Student: The target is a nascent polypeptide-associated complex subunit alpha-like UBA domain-containing protein from rosids, possibly just one domain of it: MSSLTAILLDRVLEGKIEGTISSSFWLVLTCTSLVLFGREKELAAVKINAADVDIIANKLELDRKVAERTLREHKGDAVAAIRSLLQ

The starting binder is an antibody Fv: VH: DVQLVESGGGLVQPGGSRKLSCAASGFTFSSYGMHWVRQAPEMGLEWVAYIRYDGSTKYYGDTVKGRFTISRDNPKNTLFLQMTSLRSEDTAMYYCARVFRTERVSVGGMDYWGQGTSVTVSS VL: NIMLTQSPSSLAVSAGERVTMSCKSTQSDSSLIQSLLTLAWYQQKPGQSPKLLIYWASTRYSGVPDRFTGSGSGTDFTLTINSVQPEDLAVYYCHQDFDPSTFGGGTKLEIK

Co-folded model of the target and the binder:
């Protein structure tokens, strides 16, 4: 689940949206979830080099899943991924 | 308040064994990679070994590979160096050092060093 | 493994003078490692443990005086002390931690 979906659900659970939840609110939640699910599917399809994941995880002392996701977020560009982690 | 205190050095015969300890305090030991670095008398620094914060990855210098084993006990905040088949060339001051780390990543330096423990390999 | 060569092996200067010392690395076969090779500099005063001065080639560690400046990239790196103080008497080491970890041979700085 993306952070946007979690924020919206948290506001509903805390009662910060008053009154009856409308059809428009549920439509926004559904569309947001579908967009975020599509983003996760696109990221999972990015081709990455396993050796680059190993270098990032071991040299920067990161969880391997974090290194892999960062590499995917930068379209497999290991230099860009590392630079984003050093900022 | 970060402290690293090495112990376990002393005089050892060639071919002998010795286990060094490094007691860590003042920081979350299990979040940091650790190194052993040695310095022979009147000589420069020589990297000896590295261990990842979770113990999953270890690297060794070529001069000690196969003879030395780095390990850690995270619950006890302790780093170890098991040395075997000791040679006169292993005579040195042995330092433990902490990998410098931001909240997110290690940045490739050693920001805290212990005072060292001396190992002398001599007959 | 990346080897680091420091020069000069020693030098002596008067307080207030500018000092420059060099650290040169062998070139890595990995383009990623070579592109991101980061260098650290350490100061070791007589009878003391080493202290980190510079990381990521040019960033000063906390508490390090701004007279210490690291520069360089690729295979050529430099530590500069703009106005040497008497307390800067030490051996200075460069260090890389990507392949897998090596120190340079050191540069001994003496104050006349």
């Amino acid at each position: 689940m993306s952070s946007l979906t979690a924020i919206l659900l948290d506001r509903v659970l805390e009662g910060k949206i008053e009154g009856t939840i409308s059809s428009s609110f549920w439509l926004v939640l559904t569309c947001t979830s579908l967009v975020l699910f599509g983003r996760e599917k696109e990221l999972a399809a990015v081709k990455i080099n396993a050796a680059d994941v190993d270098i990032i995880a071991n040299k920067l002392e990161l969880d391997r899943k974090v290194a892999e996701r960062t590499l995917r977020e930068h379209k497999g560009d290991a230099v860009a991924a590392i630079r984003s982690l050093l900022q | 308040d970060v402290q690293l205190v090495e112990s376990g050095g002393g005089l050892v015969q060639p071919g002998g064994s010795r286990k060094l300890s490094c007691a860590a305090s003042g920081f979350t030991f299990s979040s940091y990679g650790m190194h052993w670095v040695r310095q022979a008398p009147e000589m420069g620094l020589e990297w000896v070994a590295y261990i990842r914060y979770d113990g999953s990855t270890k690297y060794y210098g070529d001069t000690v590979k196969g003879r030395f084993t780095i390990s850690r006990d995270n619950p006890k905040n302790t780093l170890f160096l098991q040395m075997t088949s000791l040679r006169s060339e292993d005579t040195a001051m042995y330092y433990c050092a902490r990998v410098f780390r931001t909240e997110r990543v290690s940045v490739g330096g050693m920001d805290y060093w212990g005072q060292g423990t001396s190992v002398t390999v001599s007959s | 493994n990346i080897m680091l060569t420091q020069s000069p092996s020693s030098l002596a200067v008067s307080a207030g003078e500018r000092v420059t010392m060099s650290c040169k690395s062998t070139q890595s076969d990995s383009s990623l490692i070579q592109s991101l090779l980061t260098l650290a500099w350490y100061q070791q005063k007589p009878g003391q443990s080493p202290k980190l001065l510079i990381y990521w080639a040019s960033t000063r560690y906390s508490g390090v005086p701004d007279r210490f400046t690291g520069s360089g990239s690729g295979t050529d790196f430099t530590l500069t002390i703009n106005s040497v103080q008497p307390e800067d008497l030490a051996v200075y080491y460069c260090h890389q931690d990507f392949d897998p970890s090596t120190f340079g041979g050191g540069t001994k700085l003496e104050i006349k």

Where do they meet?

Tutor: On the target's helical residues I55, A57 to L60, A78, V79, I82, L85 and L86, and loop residues E61 and L62. The heavy chain surrounds E61, while CDR-L1 covers the hydrophobic patch around I82. Numbering is sequential along each chain; antibody residues are labelled heavy or light, and the rest are the target's. All structures and outcomes here are computer predictions, not measurements.

Student: What does heavy Y53R + heavy Y59F + light L36V do?

Tutor: The modelled interface deteriorates. Heavy Y53 rests against E61 and light L36 against I82, while heavy Y59 only grazes the target. Valine may be too short, but the variant has no reliable pose to check.

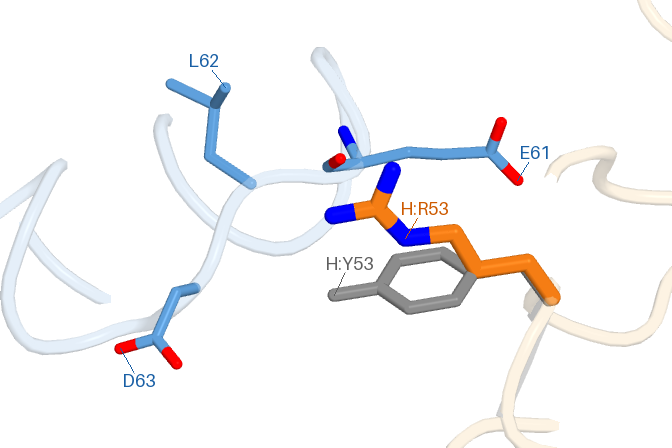
Heavy Y53R, overlaid on the earlier pose near E61, L62 and D63, with the old side chain gray, the new orange and the target blue. Dashes in these pictures mark polar contacts in a single prediction; the text goes by what most predictions agree on, which may be fewer bonds.

Student: And heavy T57S + heavy Y59Q + heavy R101Y?

Tutor: Predicted binding is weaker than at the start. Heavy T57 hydrogen-bonds to N58, and heavy R101 to the E61 backbone. Tyrosine may not replace that arginine, though the new placement is uncertain.

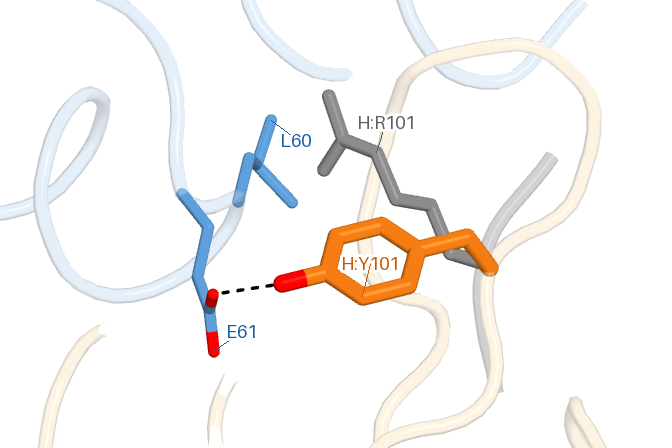
Heavy R101Y near L60 and E61.

Student: How about heavy R52D + heavy V105E + light S35D?

Tutor: A predicted loss, with no dependable pose. Heavy R52 bonds to the backbone of A57 and L62, heavy V105 lies on L60 and L62, and light S35 skims V79. Carboxylates probably suit neither backbone carbonyls nor hydrophobic surfaces.

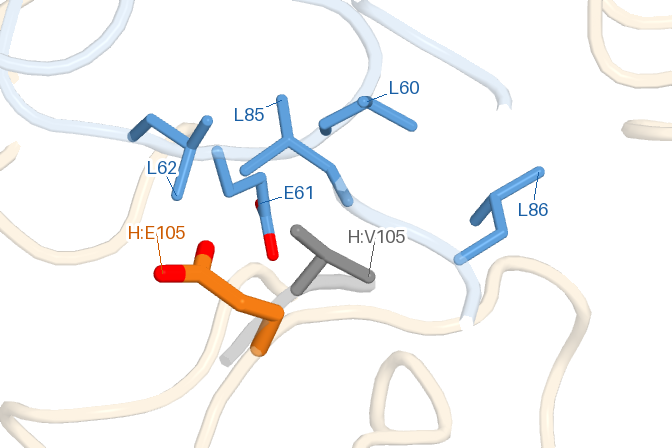
Heavy V105E, overlaid on the earlier pose near L60, E61, L62 and L85.

Student: What of heavy I51A + heavy V105P + light L32G?

Tutor: This is predicted to weaken binding. Glycine removes the side chain covering I55, A78, V79 and I82, and proline may distort CDR-H3; heavy I51 has no steady contact. The pose is too uncertain to apportion blame.

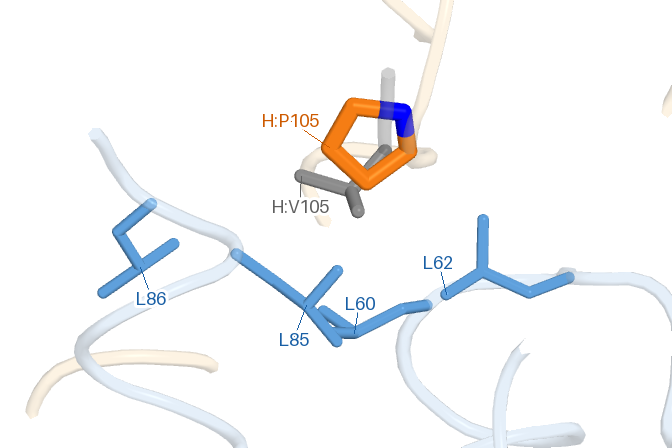
Heavy V105P near L60, L62, L85 and L86.

Student: And heavy Y32A + heavy V107P?

Tutor: The modelled interface worsens and the pose is unresolved. Neither original residue makes much contact, so contacts don't explain it; loop shape might.

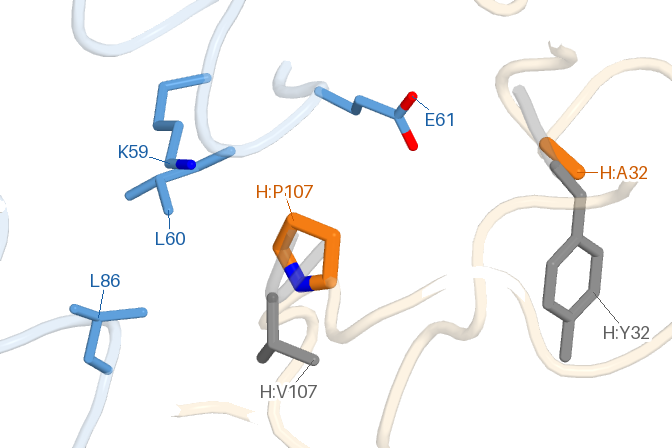
Heavy V107P and heavy Y32A, with K59, L60, E61 and L86.

Student: What about heavy S106G + light L32V + light S35A?

Tutor: A predicted gain, making this the best design so far. Heavy G106 gives up serine's hydrogen bond to E61 but keeps the backbone bond to L60. Light V32 retains only A78, while light A35 meets I82 and light L36 reaches L60. The smaller side chains may let the loops settle closer.

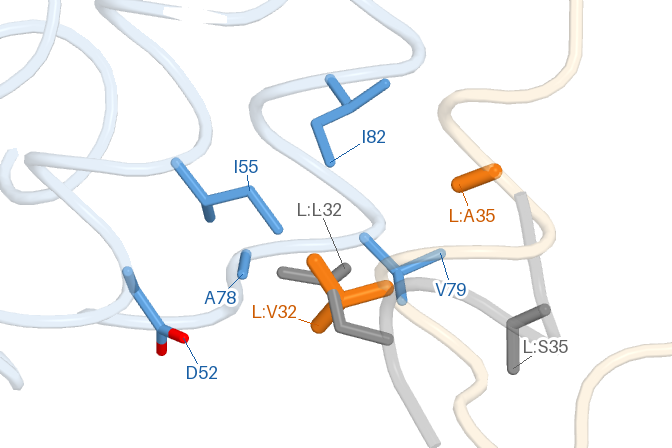
Light L32V and light S35A near I55, A78, V79 and I82.

Student: From there, heavy Y53K + heavy G106S + light V32L?

Tutor: Predicted binding weakens. The restored serine bonds to E61, the leucine regains I55 and I82, and heavy K53 trades ring packing for a bond to the E61 backbone. Extra contacts alone don't make a better design.

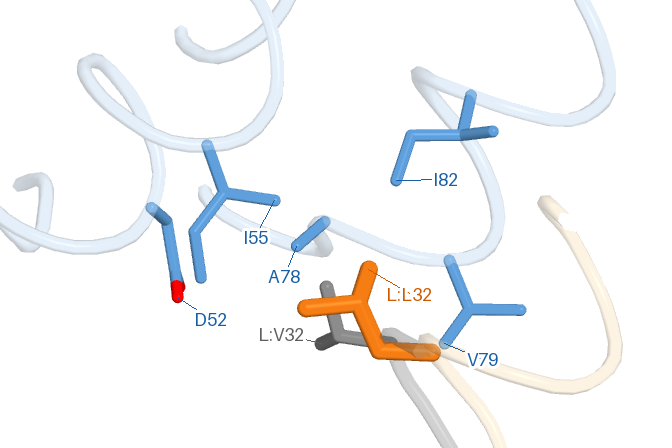
Light V32L near I55, A78 and I82.

Student: And light V32I + light L39Y + light D99R?

Tutor: The modelled interface improves, and all three are kept. Light I32 adds I55, light R99 leans on K59, and light Y39 stays out of contact. K59 also gains a salt bridge with light D97 and a hydrogen bond with the light L36 backbone, which may matter more than the direct changes.

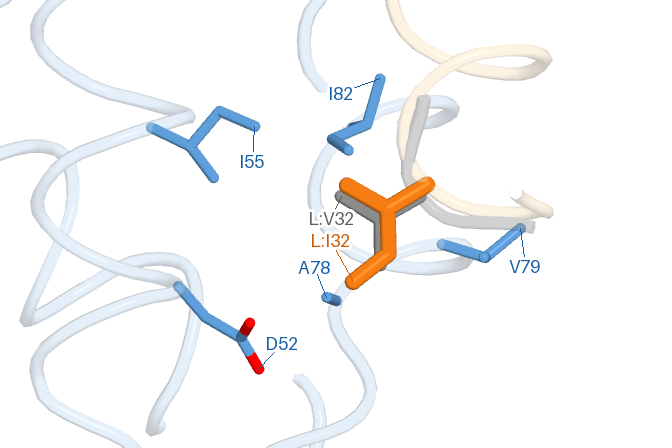
Light V32I near I55 and A78.

Student: What happens with heavy T57I + light L37I?

Tutor: Predicted binding is stronger, giving a new best design so far. Heavy I57, in CDR-H2, sits against N58 without threonine's hydrogen bond, and light I37 makes no steady contact. Light T38 gains L86 and light W56 gains Q87, while light I32 leaves I55, light R99 leaves K59 and heavy V99 leaves E61. Either substitution could drive that shift.

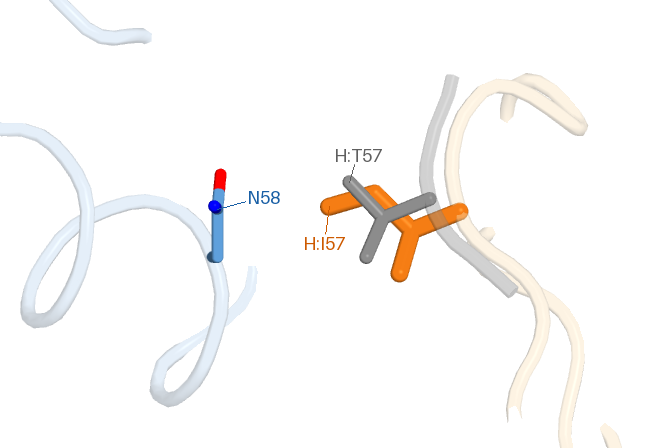
Heavy T57I beside N58.

Student: On that design, heavy V105K + light S31P + light A35L?

Tutor: A large predicted loss, without a trustworthy pose. Lysine puts charge where valine covers L60, L62 and L85. Leucine may crowd alanine's spot against V79 and I82, and proline may bend CDR-L1.

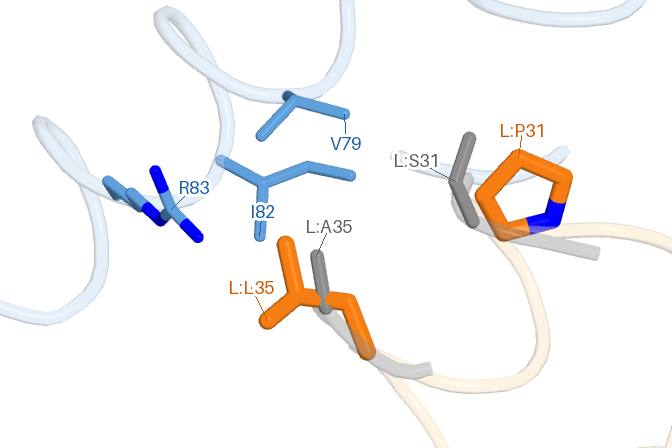
Light A35L and light S31P near V79, I82 and R83.

Student: And heavy Y32R + heavy Y50K + light L36Q?

Tutor: The modelled interface deteriorates sharply. Heavy K50 loses tyrosine's hydrogen bond to E61, which heavy R32 only brushes. Light Q36 abandons leucine's contacts with I55, K59, L60 and I82, and light A35 loses its packing too. Opposite charge apparently doesn't guarantee a grip on E61.

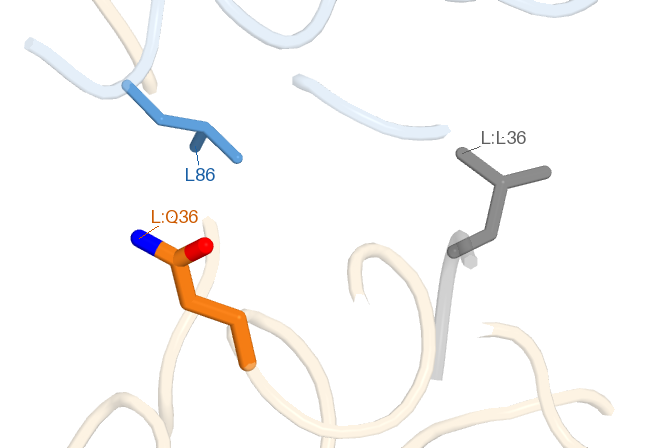
Light L36Q near L86, with the old binder overlaid on the new pose.

Student: How does heavy R52M + heavy I57T + light L36Y fare?

Tutor: Predicted binding is much weaker. Methionine touches N58 but cannot make arginine's hydrogen bonds, and heavy T57 hardly reaches N58. Light Y36 loses L60 and the backbone bond to K59, and the light D97 salt bridge disappears.

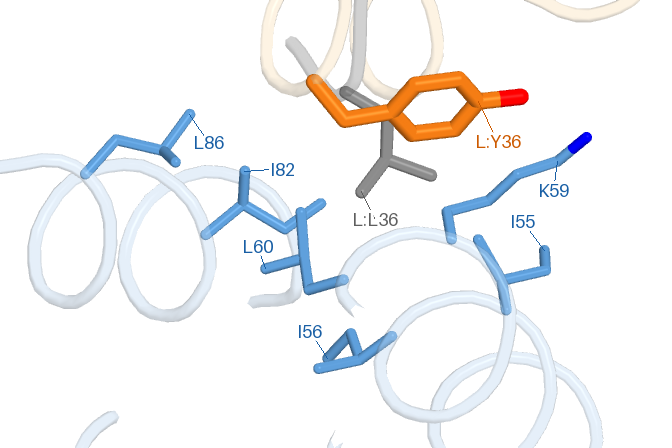
Light L36Y among I55, K59, L60 and I82.

Student: What about light I32F + light L36F + light F98Y?

Tutor: The predicted loss is large. Light F32 adds V79, but light F36 misses L60, and light Y98 loses phenylalanine's packing on I55 and most of that on K59. Larger rings may fit this helical surface poorly.

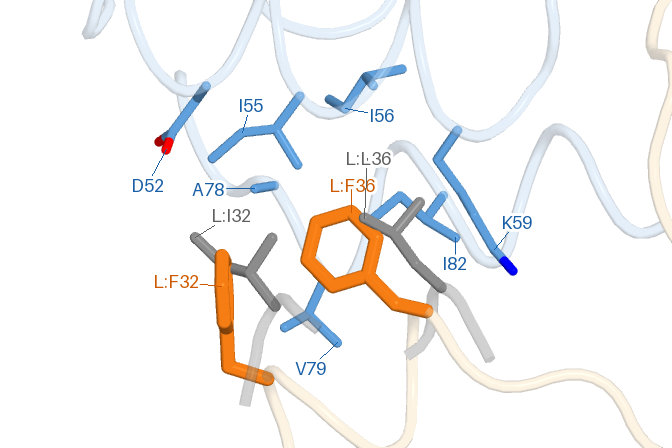
Light L36F and light I32F near I55, K59, A78, V79 and I82.

Student: And heavy G106R + light W56I?

Tutor: Predicted binding is about unchanged, so neither is kept. Arginine preserves the L60 backbone bond and forms a salt bridge with E61, but nears the positive K59. Isoleucine loses most of tryptophan's contact with L86 and Q87. These effects may cancel.

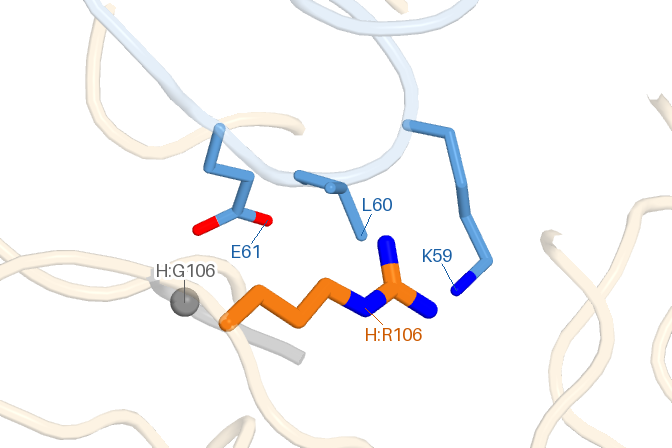
Heavy G106R near K59, L60 and E61.

Student: What does heavy Y50D + light D97I give?

Tutor: The modelled interface is far worse. Aspartate sets a negative charge beside E61, whose bonds to heavy G33 and heavy R101 also vanish, while isoleucine removes the K59 salt bridge. Either could be costly.

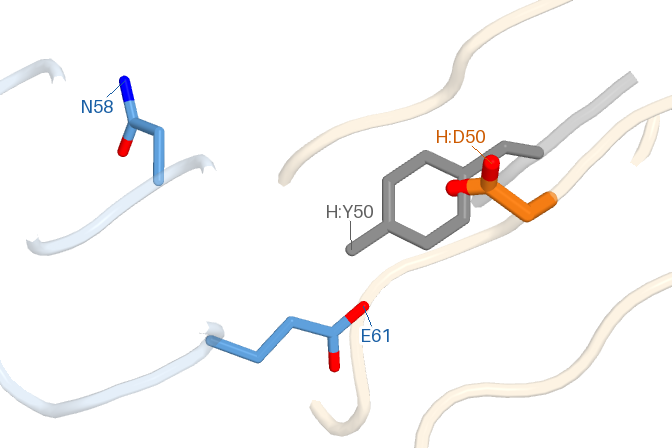
Heavy Y50D near N58 and E61.

Student: And heavy G33H + heavy R52K?

Tutor: The pair is predicted to weaken binding. Histidine presses on E61 in place of glycine's backbone bond, lysine fails to reproduce arginine's bonds to A57 and L62, and heavy Y50 releases E61. Crowding and lysine's simpler tip are both plausible causes.

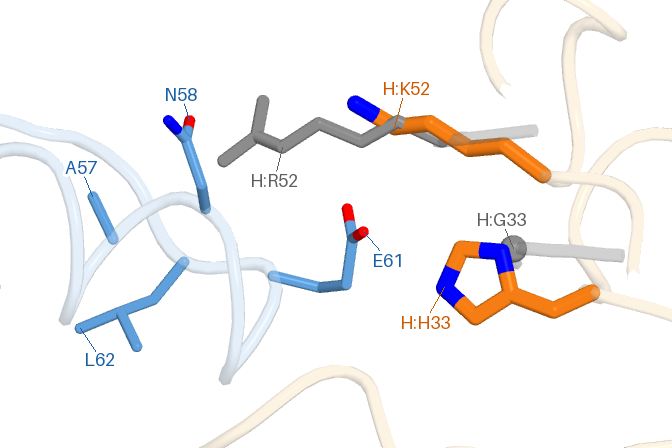
Heavy R52K and heavy G33H near A57, N58, E61 and L62.

Student: What about heavy R101K + light W56V + light F98Y?

Tutor: The modelled interface holds level, and none is kept. Heavy K101 loses the E61 backbone bond, light V56 only skims L86, and light Y98 keeps K59 but not I55. Light I32 and light I33 pick up I55, perhaps compensating.

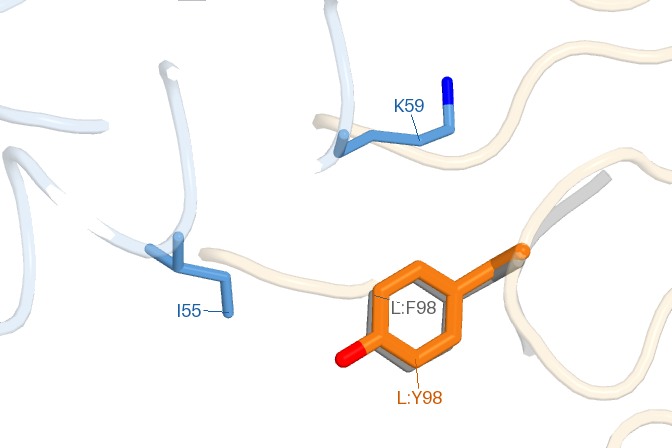
Light F98Y near I55 and K59.

Student: Which design comes out best?

Tutor: The one carrying heavy T57I + heavy S106G + light L32I + light S35A + light L37I + light L39Y + light D99R. Its predicted binding is far stronger than the start's, with a confidently modelled interface: VH: DVQLVESGGGLVQPGGSRKLSCAASGFTFSSYGMHWVRQAPEMGLEWVAYIRYDGSIKYYGDTVKGRFTISRDNPKNTLFLQMTSLRSEDTAMYYCARVFRTERVGVGGMDYWGQGTSVTVSS VL: NIMLTQSPSSLAVSAGERVTMSCKSTQSDSSIIQALITYAWYQQKPGQSPKLLIYWASTRYSGVPDRFTGSGSGTDFTLTINSVQPEDLAVYYCHQDFRPSTFGGGTKLEIK

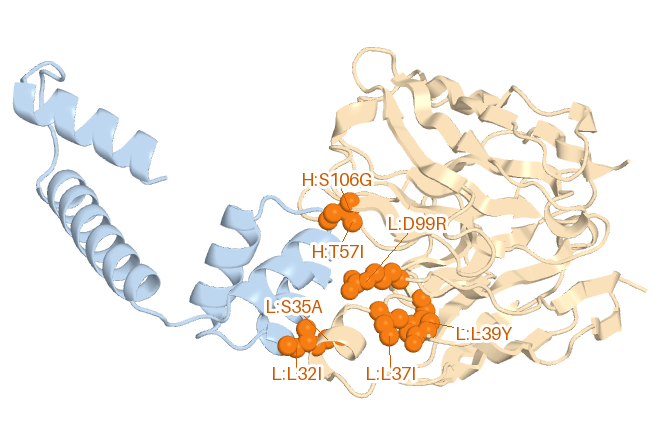
The final complex, target pale blue and binder pale orange, with side chains that differ from the start as orange spheres.

Student: So what does this target want?

Tutor: The predictions favor hydrogen bonds around its E61 loop: heavy G33 and heavy Y50 to E61, and heavy R52 and heavy G106 to the nearby backbone. K59 suits an acidic partner at light 97. The hydrophobic surface suits aliphatic side chains: heavy V105 on L60, L62 and L85, light L36 on I55, L60 and I82, light I32 on A78, and a small light A35 on V79 and I82. Heavy R101 and light W56 appear more replaceable.

The predictions disfavor charge at heavy 105, acid at heavy 50, replacing heavy R52, and aromatic, polar or shorter residues at light 36. Prolines in the contacting loops also fare badly. Since every variant combines substitutions, each individual preference remains an inference.